Target, a transcriptional regulator: MNPKIPTLTKAEEQVMQYLWTVKKGFLKDILEQFSTPKPHTNTVSTILKILIEKGYVNYTLQGRQHEYFPLISQKQYSGKSLSGLVENYFSGSYKNAVSFLVEKNELTVEDLELLLHELKNKR

Starting nanobody, numbered sequentially along the chain: QVQLQESGGGLVEAGGSLRLSCLGSGLTFSSWSFGWFRQAPGKEREFVASIGDEDDTTNYADSVKGRFTISRDNAKNTVYLQMSSLKPEDTAVYYCAGINIFFGRVWGQGTQVTVSS

The predicted pose of the binder on its target:
Amino acid sequence: MNPKIPTLTKAEEQVMQYLWTVKKGFLKDILEQFSTPKPHTNTVSTILKILIEKGYVNYTLQGRQHEYFPLISQKQYSGKSLSGLVENYFSGSYKNAVSFLVEKNELTVEDLELLLHELKNKR
Amino acid sequence: QVQLQESGGGLVEAGGSLRLSCLGSGLTFSSWSFGWFRQAPGKEREFVASIGDEDDTTNYADSVKGRFTISRDNAKNTVYLQMSSLKPEDTAVYYCAGINIFFGRVWGQGTQVTVSS
């Protein structure tokens, strides 16, 4: 197994959520996503540095400022997060996870039939 | 084993064009983000361009914006860097990199681009 991309803390994940929302931006654009009271500028810049080290974020230079952008898409992150839930709480069984959602009325059998039809038409 | 292999480098006159290719093997290409980096002699490796796992998410270093275009063809497992209006300062070894949250980061071996004045 290749070296894995490190996991995120809650704070790191929050910064990533804001970065995915803005698509790319300067530190001030990310700070504007926080509700009041806003974190200290140094706190967010430190988190961005950690995210760069973890391989989630890179930047370009615009004059003297860094314009940050994600390297890991929200789609990729969501896939790994779901896989982790399935592994940790459903014994690695995606069937069990889907069955759980059906039992909780979060998915219906009709939803599953429609999805199956769509997947077969995609080949 | 995931592997990336660059090609298309060479010698070109200033003002000229080159297209670099990065062929991936051992991967589901559409789930990866890719980038091009370059390293000139005596300098640190620098970011050139990136493309996300959806084609509308590209980023460019200011030094190449408007002259270089990154693209991908998932059916051919290939990422491209179209370089136009080349300058001597674009001379470097160009590296392809891929990143995927499950598999980490993978680098190619590099291809030399030399721009003569």
């Amino acid at each position: 197994m290749n070296p894995k991309i490190p996991t995120l803390t809650k704070a790191e994940e929050q910064v990533m959520q804001y970065l995915w929302t803005v698509k790319k931006g300067f530190l001030k654009d990310i700070l504007e996503q926080f509700s009041t009271p806003k974190p200290h500028t140094n706190t967010v810049s430190t988190i961005l540095k950690i995210l760069i080290e973890k391989g989630y974020v890179n930047y370009t230079l615009q004059g003297r400022q860094h314009e940050y952008f994600p390297l890991i898409s929200q789609k990729q992150y969501s896939g790994k997060s779901l896989s982790g839930l399935v592994e940790n709480y459903f014994s690695g069984s995606y069937k069990n996870a889907v069955s759980f959602l059906v039992e909780k009325n979060e998915l219906t059998v009709e939803d599953l039939e429609l999805l199956l039809h769509e997947l077969k038409n995609k080949r | 084993q995931v592997q990336l292999q660059e090609s298309g480098g060479g010698l070109v006159e200033a003002g000229g064009s080159l297209r670099l290719s990065c062929l991936g093997s051992g991967l589901t290409f559409s789930s990866w983000s890719f980038g091009w980096f370059r390293q000139a002699p005596g300098k640190e490796r620098e970011f050139v361009a990136s493309i996300g796992d959806e084609d509308d998410t590209t980023n460019y270093a200011d030094s190449v914006k408007g002259r270089f275009t990154i693209s991908r063809d998932n059916a051919k497992n290939t990422v491209y860097l179209q370089m136009s209006s080349l300058k001597p300062e674009d001379t470097a070894v160009y590296y392809c990199a891929g990143i995927n949250i499950f598999f980490g980061r993978v680098w190619g071996q590099g291809t030399q681009v030399t721009v003569s004045s």

All structures and outcomes here come from computational predictions of the interface, not from measurements.

## Variant 1

Problem: Nanobody Ser33 (CDR1) hydrogen-bonds to the target's Gln76 and Leu71 backbone. Asn59 (CDR2) hydrogen-bonds to target Lys24 and rests on Phe69, while Arg105 (CDR3) grazes Leu71. What do Ser33Ile, Asn59Tyr and Arg105Lys do to this starting parent?

Solution: Predicted binding is reduced. Ile33 packs on target Ile72, Ser73 and Gln76, and Tyr59 lies against Lys24 and Phe69 and bonds to the Lys23 backbone. The added packing may not repay the loss of the original hydrogen bonds.

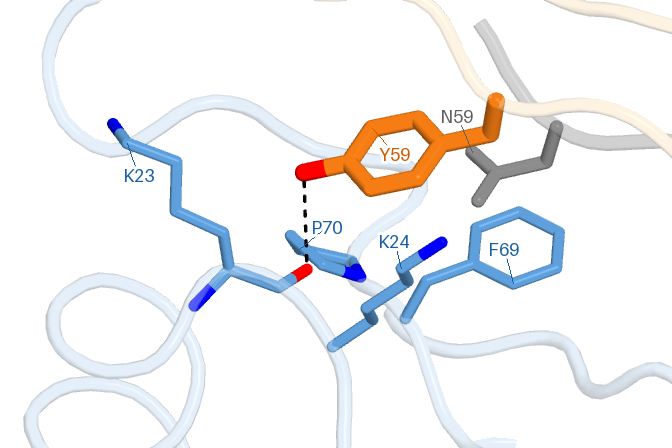
Asn59Tyr beside target Lys23, Lys24, Phe69 and Pro70, with the old side chain gray, the new one orange and target residues blue. Each close-up shows one of several predicted models, with close polar atoms joined by dashes; only those that persist from model to model count as bonds in the text.

## Variant 2

Problem: Ser50 (CDR2) brushes target Phe69, Asn59 bonds to Lys24, and Asn100 (CDR3) lightly meets Ile5, Ile72 and Gln76. How do Ser50Trp, Asn59Leu and Asn100Leu fare?

Solution: They come out far behind in the prediction, with no reliable binding position. Tryptophan may crowd the interface, and leucine cannot keep the bond to Lys24.

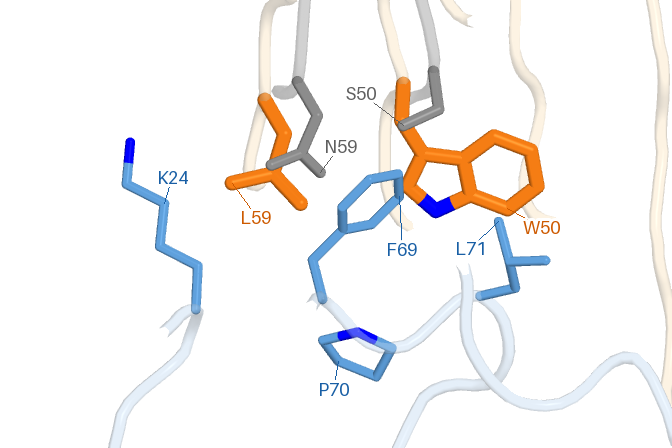
Asn59Leu and Ser50Trp near target Lys24, Phe69 and Leu71.

## Variant 3

Problem: Ser33 bonds to target Leu71 and Gln76, Asn100 skims Gln76, and Phe102 (CDR3) lies against Lys80. What follows from Ser33Asn, Asn100Arg and Phe102Leu?

Solution: The set is predicted to be highly damaging, and the modelled complex is uncertain. Arginine may be unwelcome near the lysine-bearing target helix, though no single mutation can be blamed.

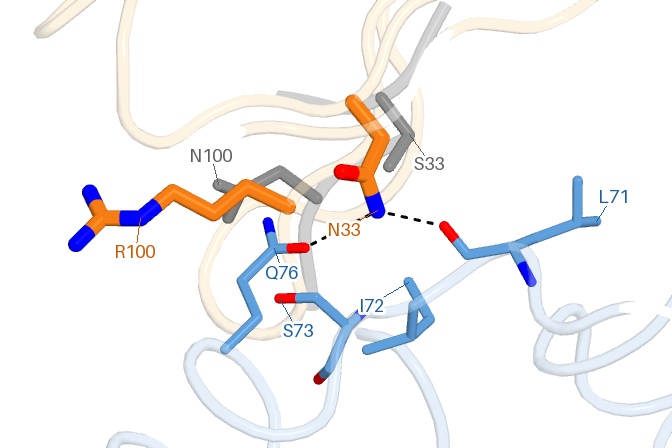
Ser33Asn and Asn100Arg with target Leu71, Ile72, Ser73 and Gln76.

## Variant 4

Problem: Ile101 (CDR3) nestles among target Ile5, Tyr56, Ile72, Gln76, Tyr77 and Lys80, its backbone bonded to Gln76. Asn100 grazes Gln76, and Phe103 grazes Asn2 and Pro3. What about Asn100Val, Ile101Gln and Phe103Leu?

Solution: This variant is far inferior by the score and cannot be placed with confidence. Polar glutamine probably suits the largely hydrophobic pocket poorly.

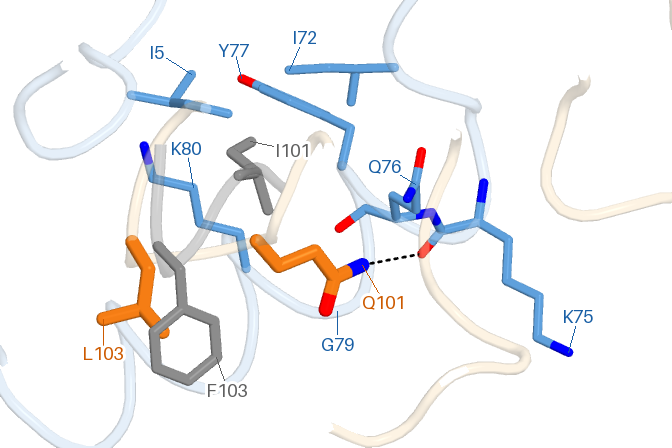
Ile101Gln and Phe103Leu with target Ile5, Ile72, Gln76, Tyr77 and Lys80.

## Variant 5

Problem: Ser33 and Asn100 both meet target Gln76, and Ile101 fills the adjoining pocket. How do Ser33Leu, Asn100His and Ile101Tyr compare?

Solution: Predicted binding is greatly reduced, with no dependable arrangement. Tyrosine may be too large for the pocket, and leucine gives up serine's hydrogen bonds.

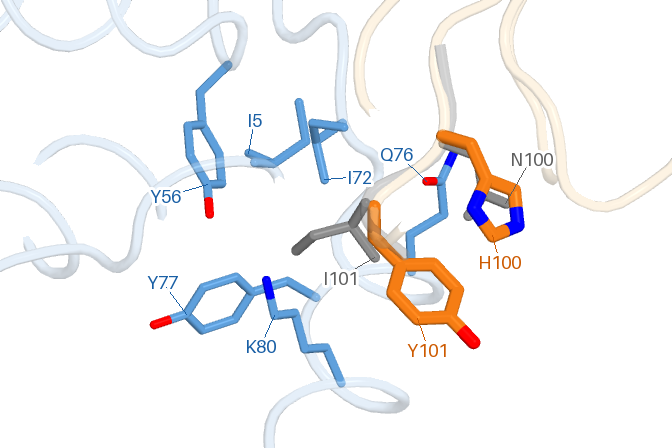
Ile101Tyr and Asn100His, laid onto the parent's pose, with target Ile5, Tyr56, Ile72, Gln76 and Tyr77.

## Variant 6

Problem: Ile99 (CDR3) packs against target Ile5, Gly55, Leu71 and Ile72, and Ser33 also reaches Leu71. What do Ser33Gly and Ile99Trp do?

Solution: The pair is predicted to be advantageous and becomes the parent. Trp99 packs on Leu71, while Gly33 only brushes Gln76. The shorter contact list does not explain the gain, but glycine may make room for the large ring.

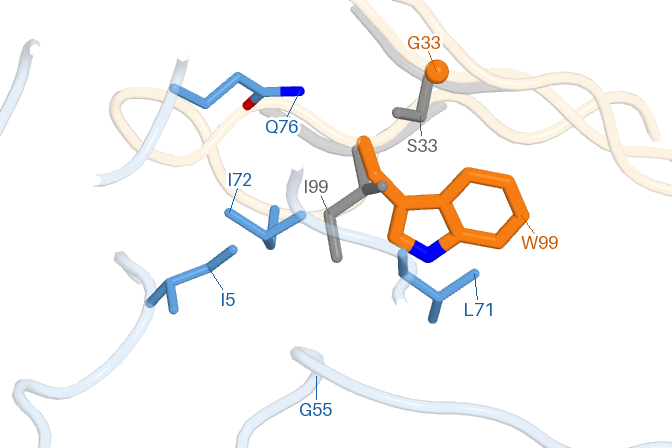
Ile99Trp and Ser33Gly with target Ile5, Gly55, Leu71, Ile72 and Gln76.

## Variant 7

Problem: Asp53 (CDR2) hydrogen-bonds to target Ser73, Ile101 packs on Ile72, Gln76, Tyr77 and Lys80, and Gly104 (CDR3) skims Pro3 and Ile5. How do Asp53Phe, Ile101Leu and Gly104Pro fare?

Solution: The variant falls far behind in the prediction and has no trustworthy placement. Phenylalanine cannot keep the Ser73 bond, and proline may distort CDR3.

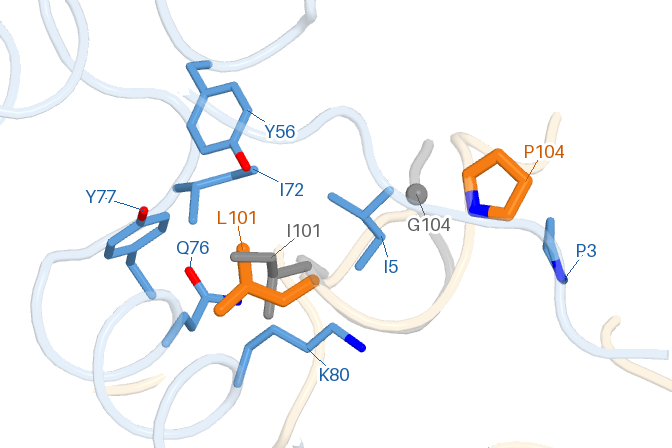
Ile101Leu and Gly104Pro with target Pro3, Ile5, Ile72, Tyr77 and Lys80.

## Variant 8

Problem: Asn100 lightly touches target Ile5, Ile72 and Gln76, and Arg105 grazes Asn2 and Leu71. What is the effect of Asn100His and Arg105Phe?

Solution: The variant is predicted to bind more weakly. His100 stays in light contact, Phe105 packs on target Gly55 and Leu71, and Trp99 bonds to the Leu71 backbone. Nanobody Thr58 loses its backbone bond to target Lys24, but these contacts give no clear explanation.

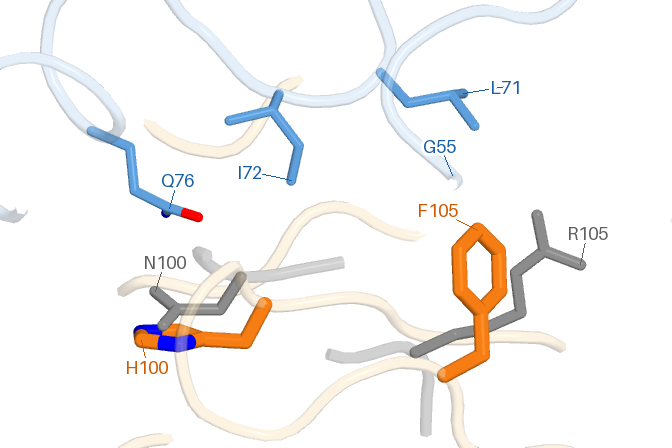
Arg105Phe and Asn100His with target Gly55, Leu71, Ile72 and Gln76.

## Variant 9

Problem: Ser31 (CDR1) brushes target Gln76, Ser50 brushes Phe69, and Asn59 bonds to Lys24. What happens with Ser31His, Ser50Ala and Asn59Phe?

Solution: Predicted binding is sharply reduced. His31 and Ala50 remain marginal contacts. Phe59 packs on target Lys24 and Phe69, but both Asn59's and Thr58's bonds to Lys24 disappear, suggesting that this lysine prefers a polar partner.

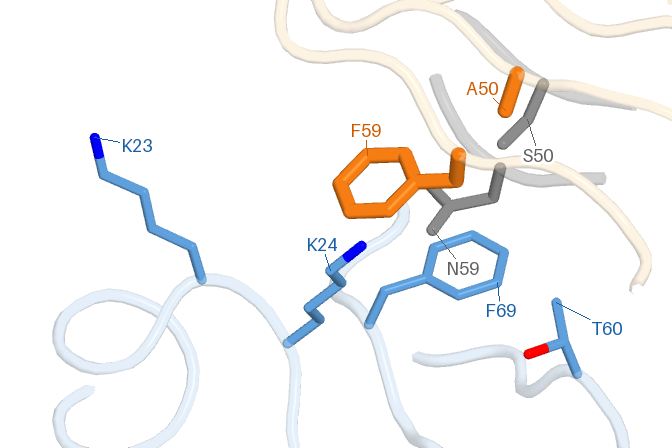
Asn59Phe and Ser50Ala with target Lys23, Lys24, Thr60 and Phe69.

## Variant 10

Problem: Asp55 (CDR2) just reaches target Lys23, and Val106 (CDR3) just reaches Asn2. What do Asp55Pro and Val106Ile do?

Solution: They are predicted to be tolerated, with essentially no change, and the parent stays. Pro55 has no lasting contact and Ile106 still grazes Asn2, so these edge positions probably contribute little here.

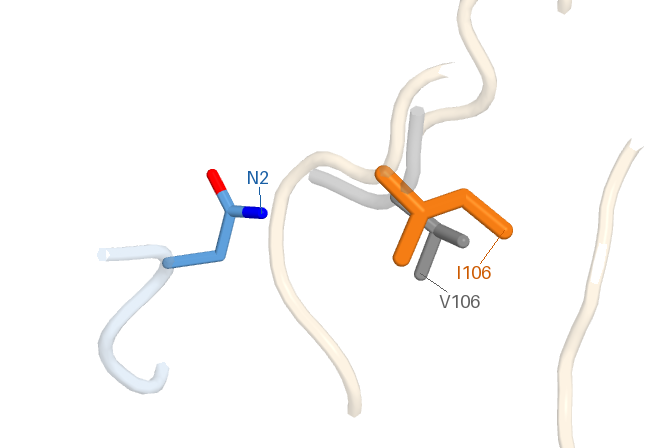
Val106Ile beside target Asn2.

## Variant 11

Problem: Asn100 skims target Ile72 and Gln76, and Phe103 skims Asn2 and Pro3. How do Asn100Arg and Phe103Tyr compare?

Solution: The pair is far inferior by the score, with no convincing complex. Such faint original contacts explain little, although Arg100 also appears in the similarly affected variant 3.

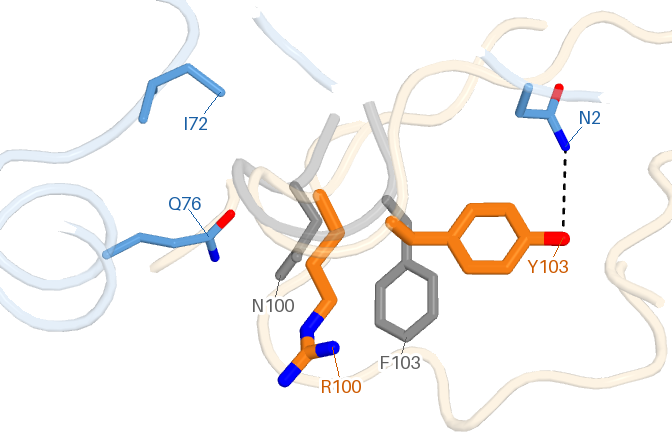
Asn100Arg and Phe103Tyr with target Asn2, Ile72 and Gln76.

## Variant 12

Problem: Glu54 (CDR2) rests on target Lys75, Trp99 rests on Leu71, and Arg105 grazes Asn2 and Leu71. What follows from Glu54Ile, Trp99Ile and Arg105Lys?

Solution: Much weaker binding is predicted. Ile54 still packs on Lys75, Ile99 recovers its original contacts, and Lys105 grazes Asn2. Isoleucine may underfill the space beside Gly33, and losing an acid near Lys75 may also cost.

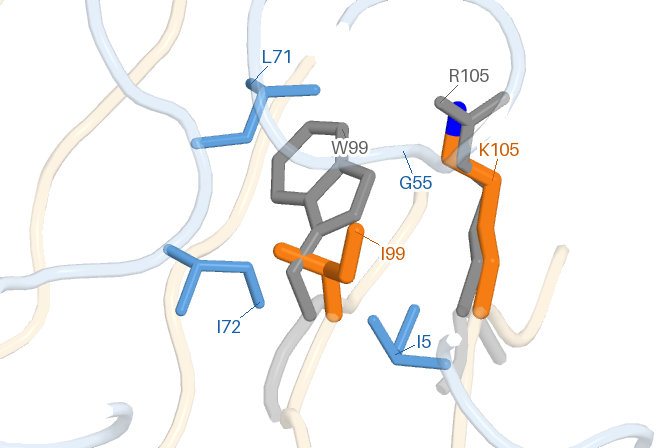
Trp99Ile and Arg105Lys with target Ile5, Gly55, Leu71 and Ile72.

## Variant 13

Problem: Gly33 brushes target Gln76, Phe102 lies against Lys80, and Gly104 skims Pro3 and Ile5. What about Gly33Ser, Phe102Leu and Gly104Leu?

Solution: These are predicted to be severely damaging, leaving the binding position uncertain. Side chains at the former glycines may crowd Trp99 or strain CDR3.

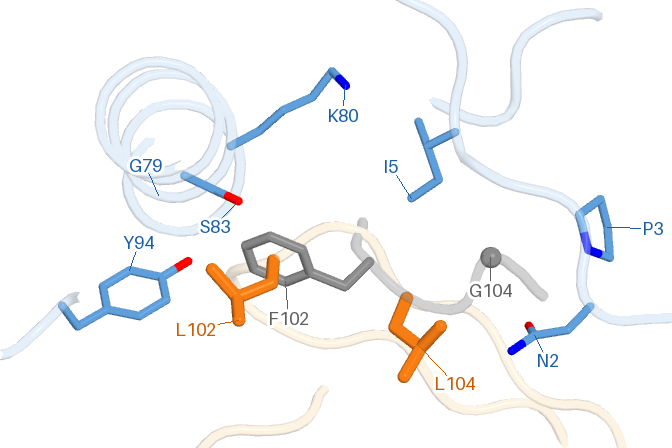
Phe102Leu and Gly104Leu with target Asn2, Pro3, Ile5 and Lys80.

## Variant 14

Problem: Trp99 packs on target Leu71, and Phe102 on Lys80. How do Trp99Val and Phe102Pro fare?

Solution: They finish far behind in the prediction, without a reliable fit. Valine may leave a gap, and proline may bend the loop next to Ile101.

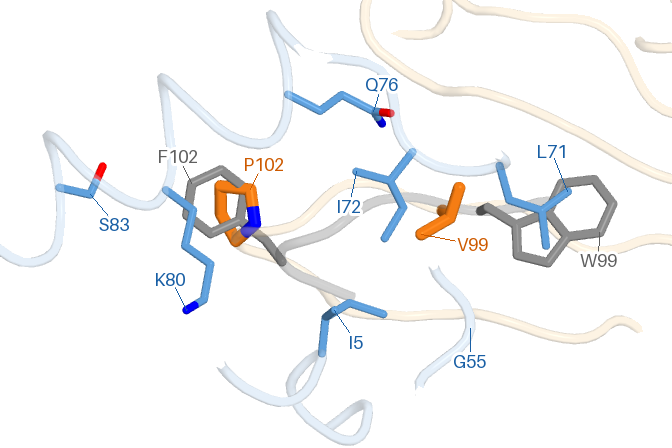
Trp99Val and Phe102Pro with target Leu71, Ile72, Gln76 and Lys80.

## Variant 15

Problem: Asp53 bonds to target Ser73, Glu54 rests on Lys75, and Ile101 sits against Ile72 and Tyr77. What do Asp53Leu, Glu54Tyr and Ile101Tyr do?

Solution: Predicted binding is greatly reduced, and no placement is credible. Removing acids near a lysine while enlarging the pocket residue probably upsets both charge and fit.

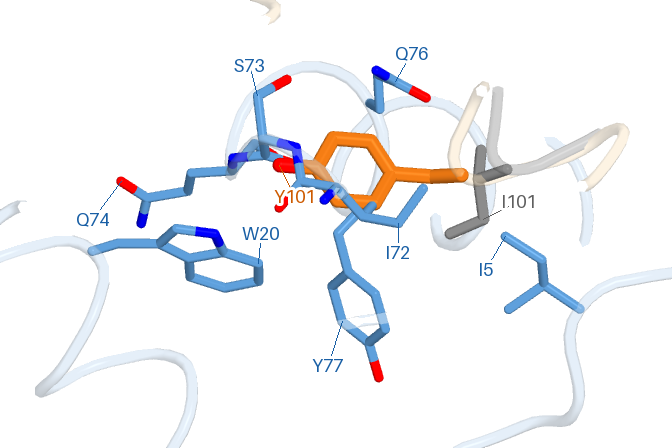
Ile101Tyr, laid onto the parent's pose, with target Ile5, Ile72, Gln76 and Tyr77.

## Variant 16

Problem: Ser31 grazes target Gln76, while Asn59 bonds to Lys24 and rests on Phe69. What is the effect of Ser31Arg and Asn59Leu?

Solution: The variant is much inferior by the score, and its orientation is unresolved. Every replacement of Asn59 has accompanied a setback, which suggests that its amide matters.

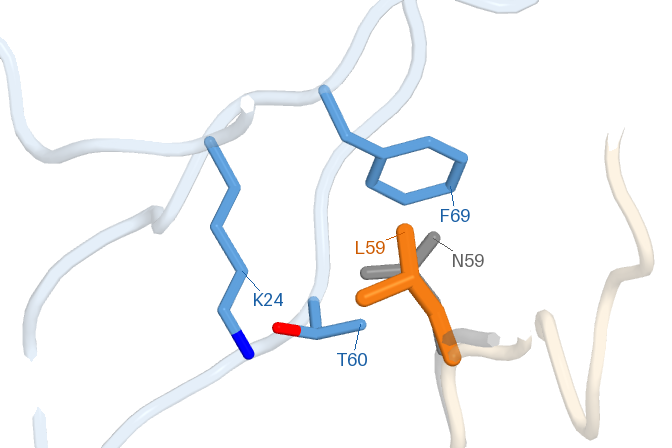
Asn59Leu with target Lys24, Thr60 and Phe69.

## Variant 17

Problem: Thr57 (CDR2) brushes target Lys24, Asn100 brushes Gln76, and Ile101 packs on Ile72, Gln76, Tyr77 and Lys80. How do Thr57Ile, Asn100Gly and Ile101Leu compare?

Solution: This variant is predicted to bind far more weakly. Leu101 keeps its packing on Gln76 and Lys80 but loses Ile72, Tyr77 and the backbone bond, and Phe102 leaves Lys80. Isoleucine's branching may matter, though Gly100 could also loosen the loop.

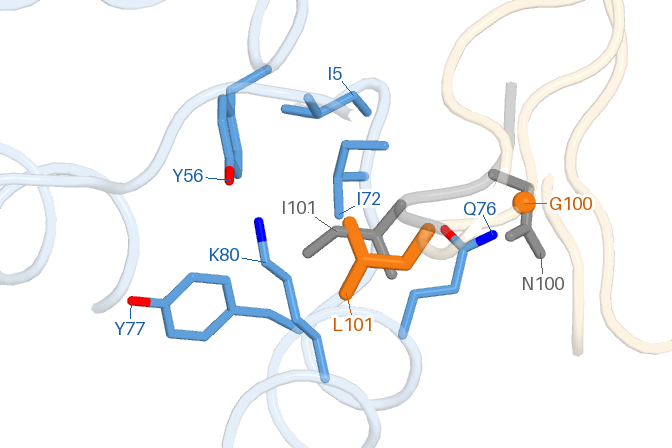
Ile101Leu and Asn100Gly with target Ile72, Gln76, Tyr77 and Lys80.

## Variant 18

Problem: Asn100 skims target Gln76, Phe102 lies against Lys80, and Arg105 grazes Asn2 and Leu71. What happens with Asn100His, Phe102Glu and Arg105Phe?

Solution: Predicted binding is improved, making this the parent. His100 packs on target Gln76, Glu102 on Lys80 and Phe105 on Gly55. Asp53 also settles against Ser73 and Gln76, although Thr58 loses its Lys24 bond. Only Phe102Glu separates this from variant 8, so it makes the difference in this setting, probably by complementing Lys80's positive charge.

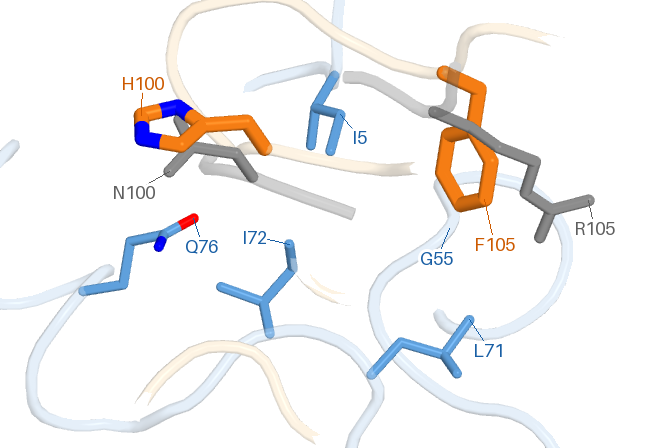
Arg105Phe and Asn100His with target Ile5, Gly55, Leu71 and Gln76.

## Variant 19

Problem: Gly52 (CDR2) has no lasting target contact, Glu102 packs on target Lys80, and Val106 grazes Asn2. What do Gly52Asp, Glu102Asp and Val106Ser do?

Solution: The variant comes out ahead in the prediction and is carried forward. Asp102 forms a salt bridge with Lys80, while Asp52 and Ser106 add no contacts. In CDR2, Asp55 pairs with target Lys23, Glu54 bonds to the Lys75 backbone, and Thr58 regains Lys24, though Asp53 loosens against Ser73. Better charge pairing is a plausible cause, but no mutation is isolated.

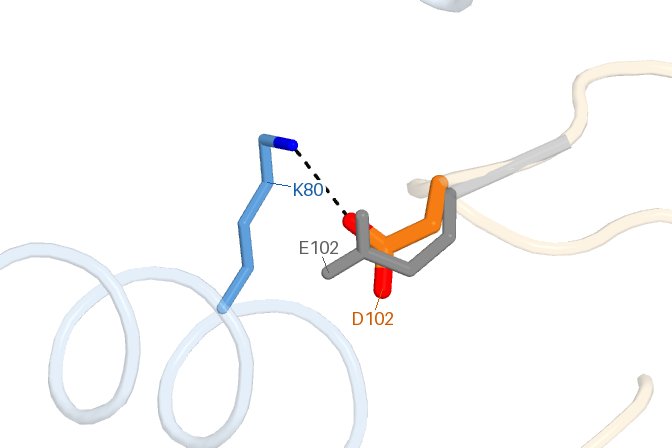
Glu102Asp beside target Lys80.

## What the target wants

Variant 19 is the best design overall, far superior to the start by the score and with a confidently predicted interface. It carries Ser33Gly, Gly52Asp, Ile99Trp, Asn100His, Phe102Asp, Arg105Phe and Val106Ser.

Final sequence: QVQLQESGGGLVEAGGSLRLSCLGSGLTFSSWGFGWFRQAPGKEREFVASIDDEDDTTNYADSVKGRFTISRDNAKNTVYLQMSSLKPEDTAVYYCAGWHIDFGFSWGQGTQVTVSS

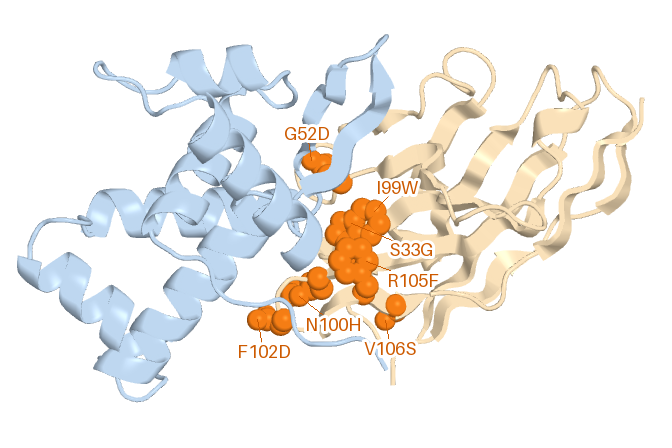
The final complex, with the target pale blue, the nanobody pale orange and side chains that differ from the start as orange spheres.

The predictions favor a hydrophobic center in CDR3. Ile101 fills the pocket around target Ile5, Tyr56, Ile72 and Tyr77, and Trp99, accompanied by tiny Gly33, covers Leu71. Phe105 lies on target Ile5, Gly55 and Leu71, and His100 on Gln76, though this pair comes out ahead only alongside an acid at 102. Framework Phe47 rests on target Thr60 and Phe69.

Around that center, they favor acidic and polar partners: Asp102 for target Lys80, Asp55 for Lys23, Glu54 for Lys75, Asp53 for Ser73 and Gln76, and Asn59 for Lys24. Position 106 appears permissive.

They disfavor replacing Ile101 or Asn59, shrinking Trp99, enlarging Gly33 or Gly104, placing arginine at 100, and making 53 or 54 hydrophobic. These warnings all rest on combined mutations, so each is an inference about the individual position.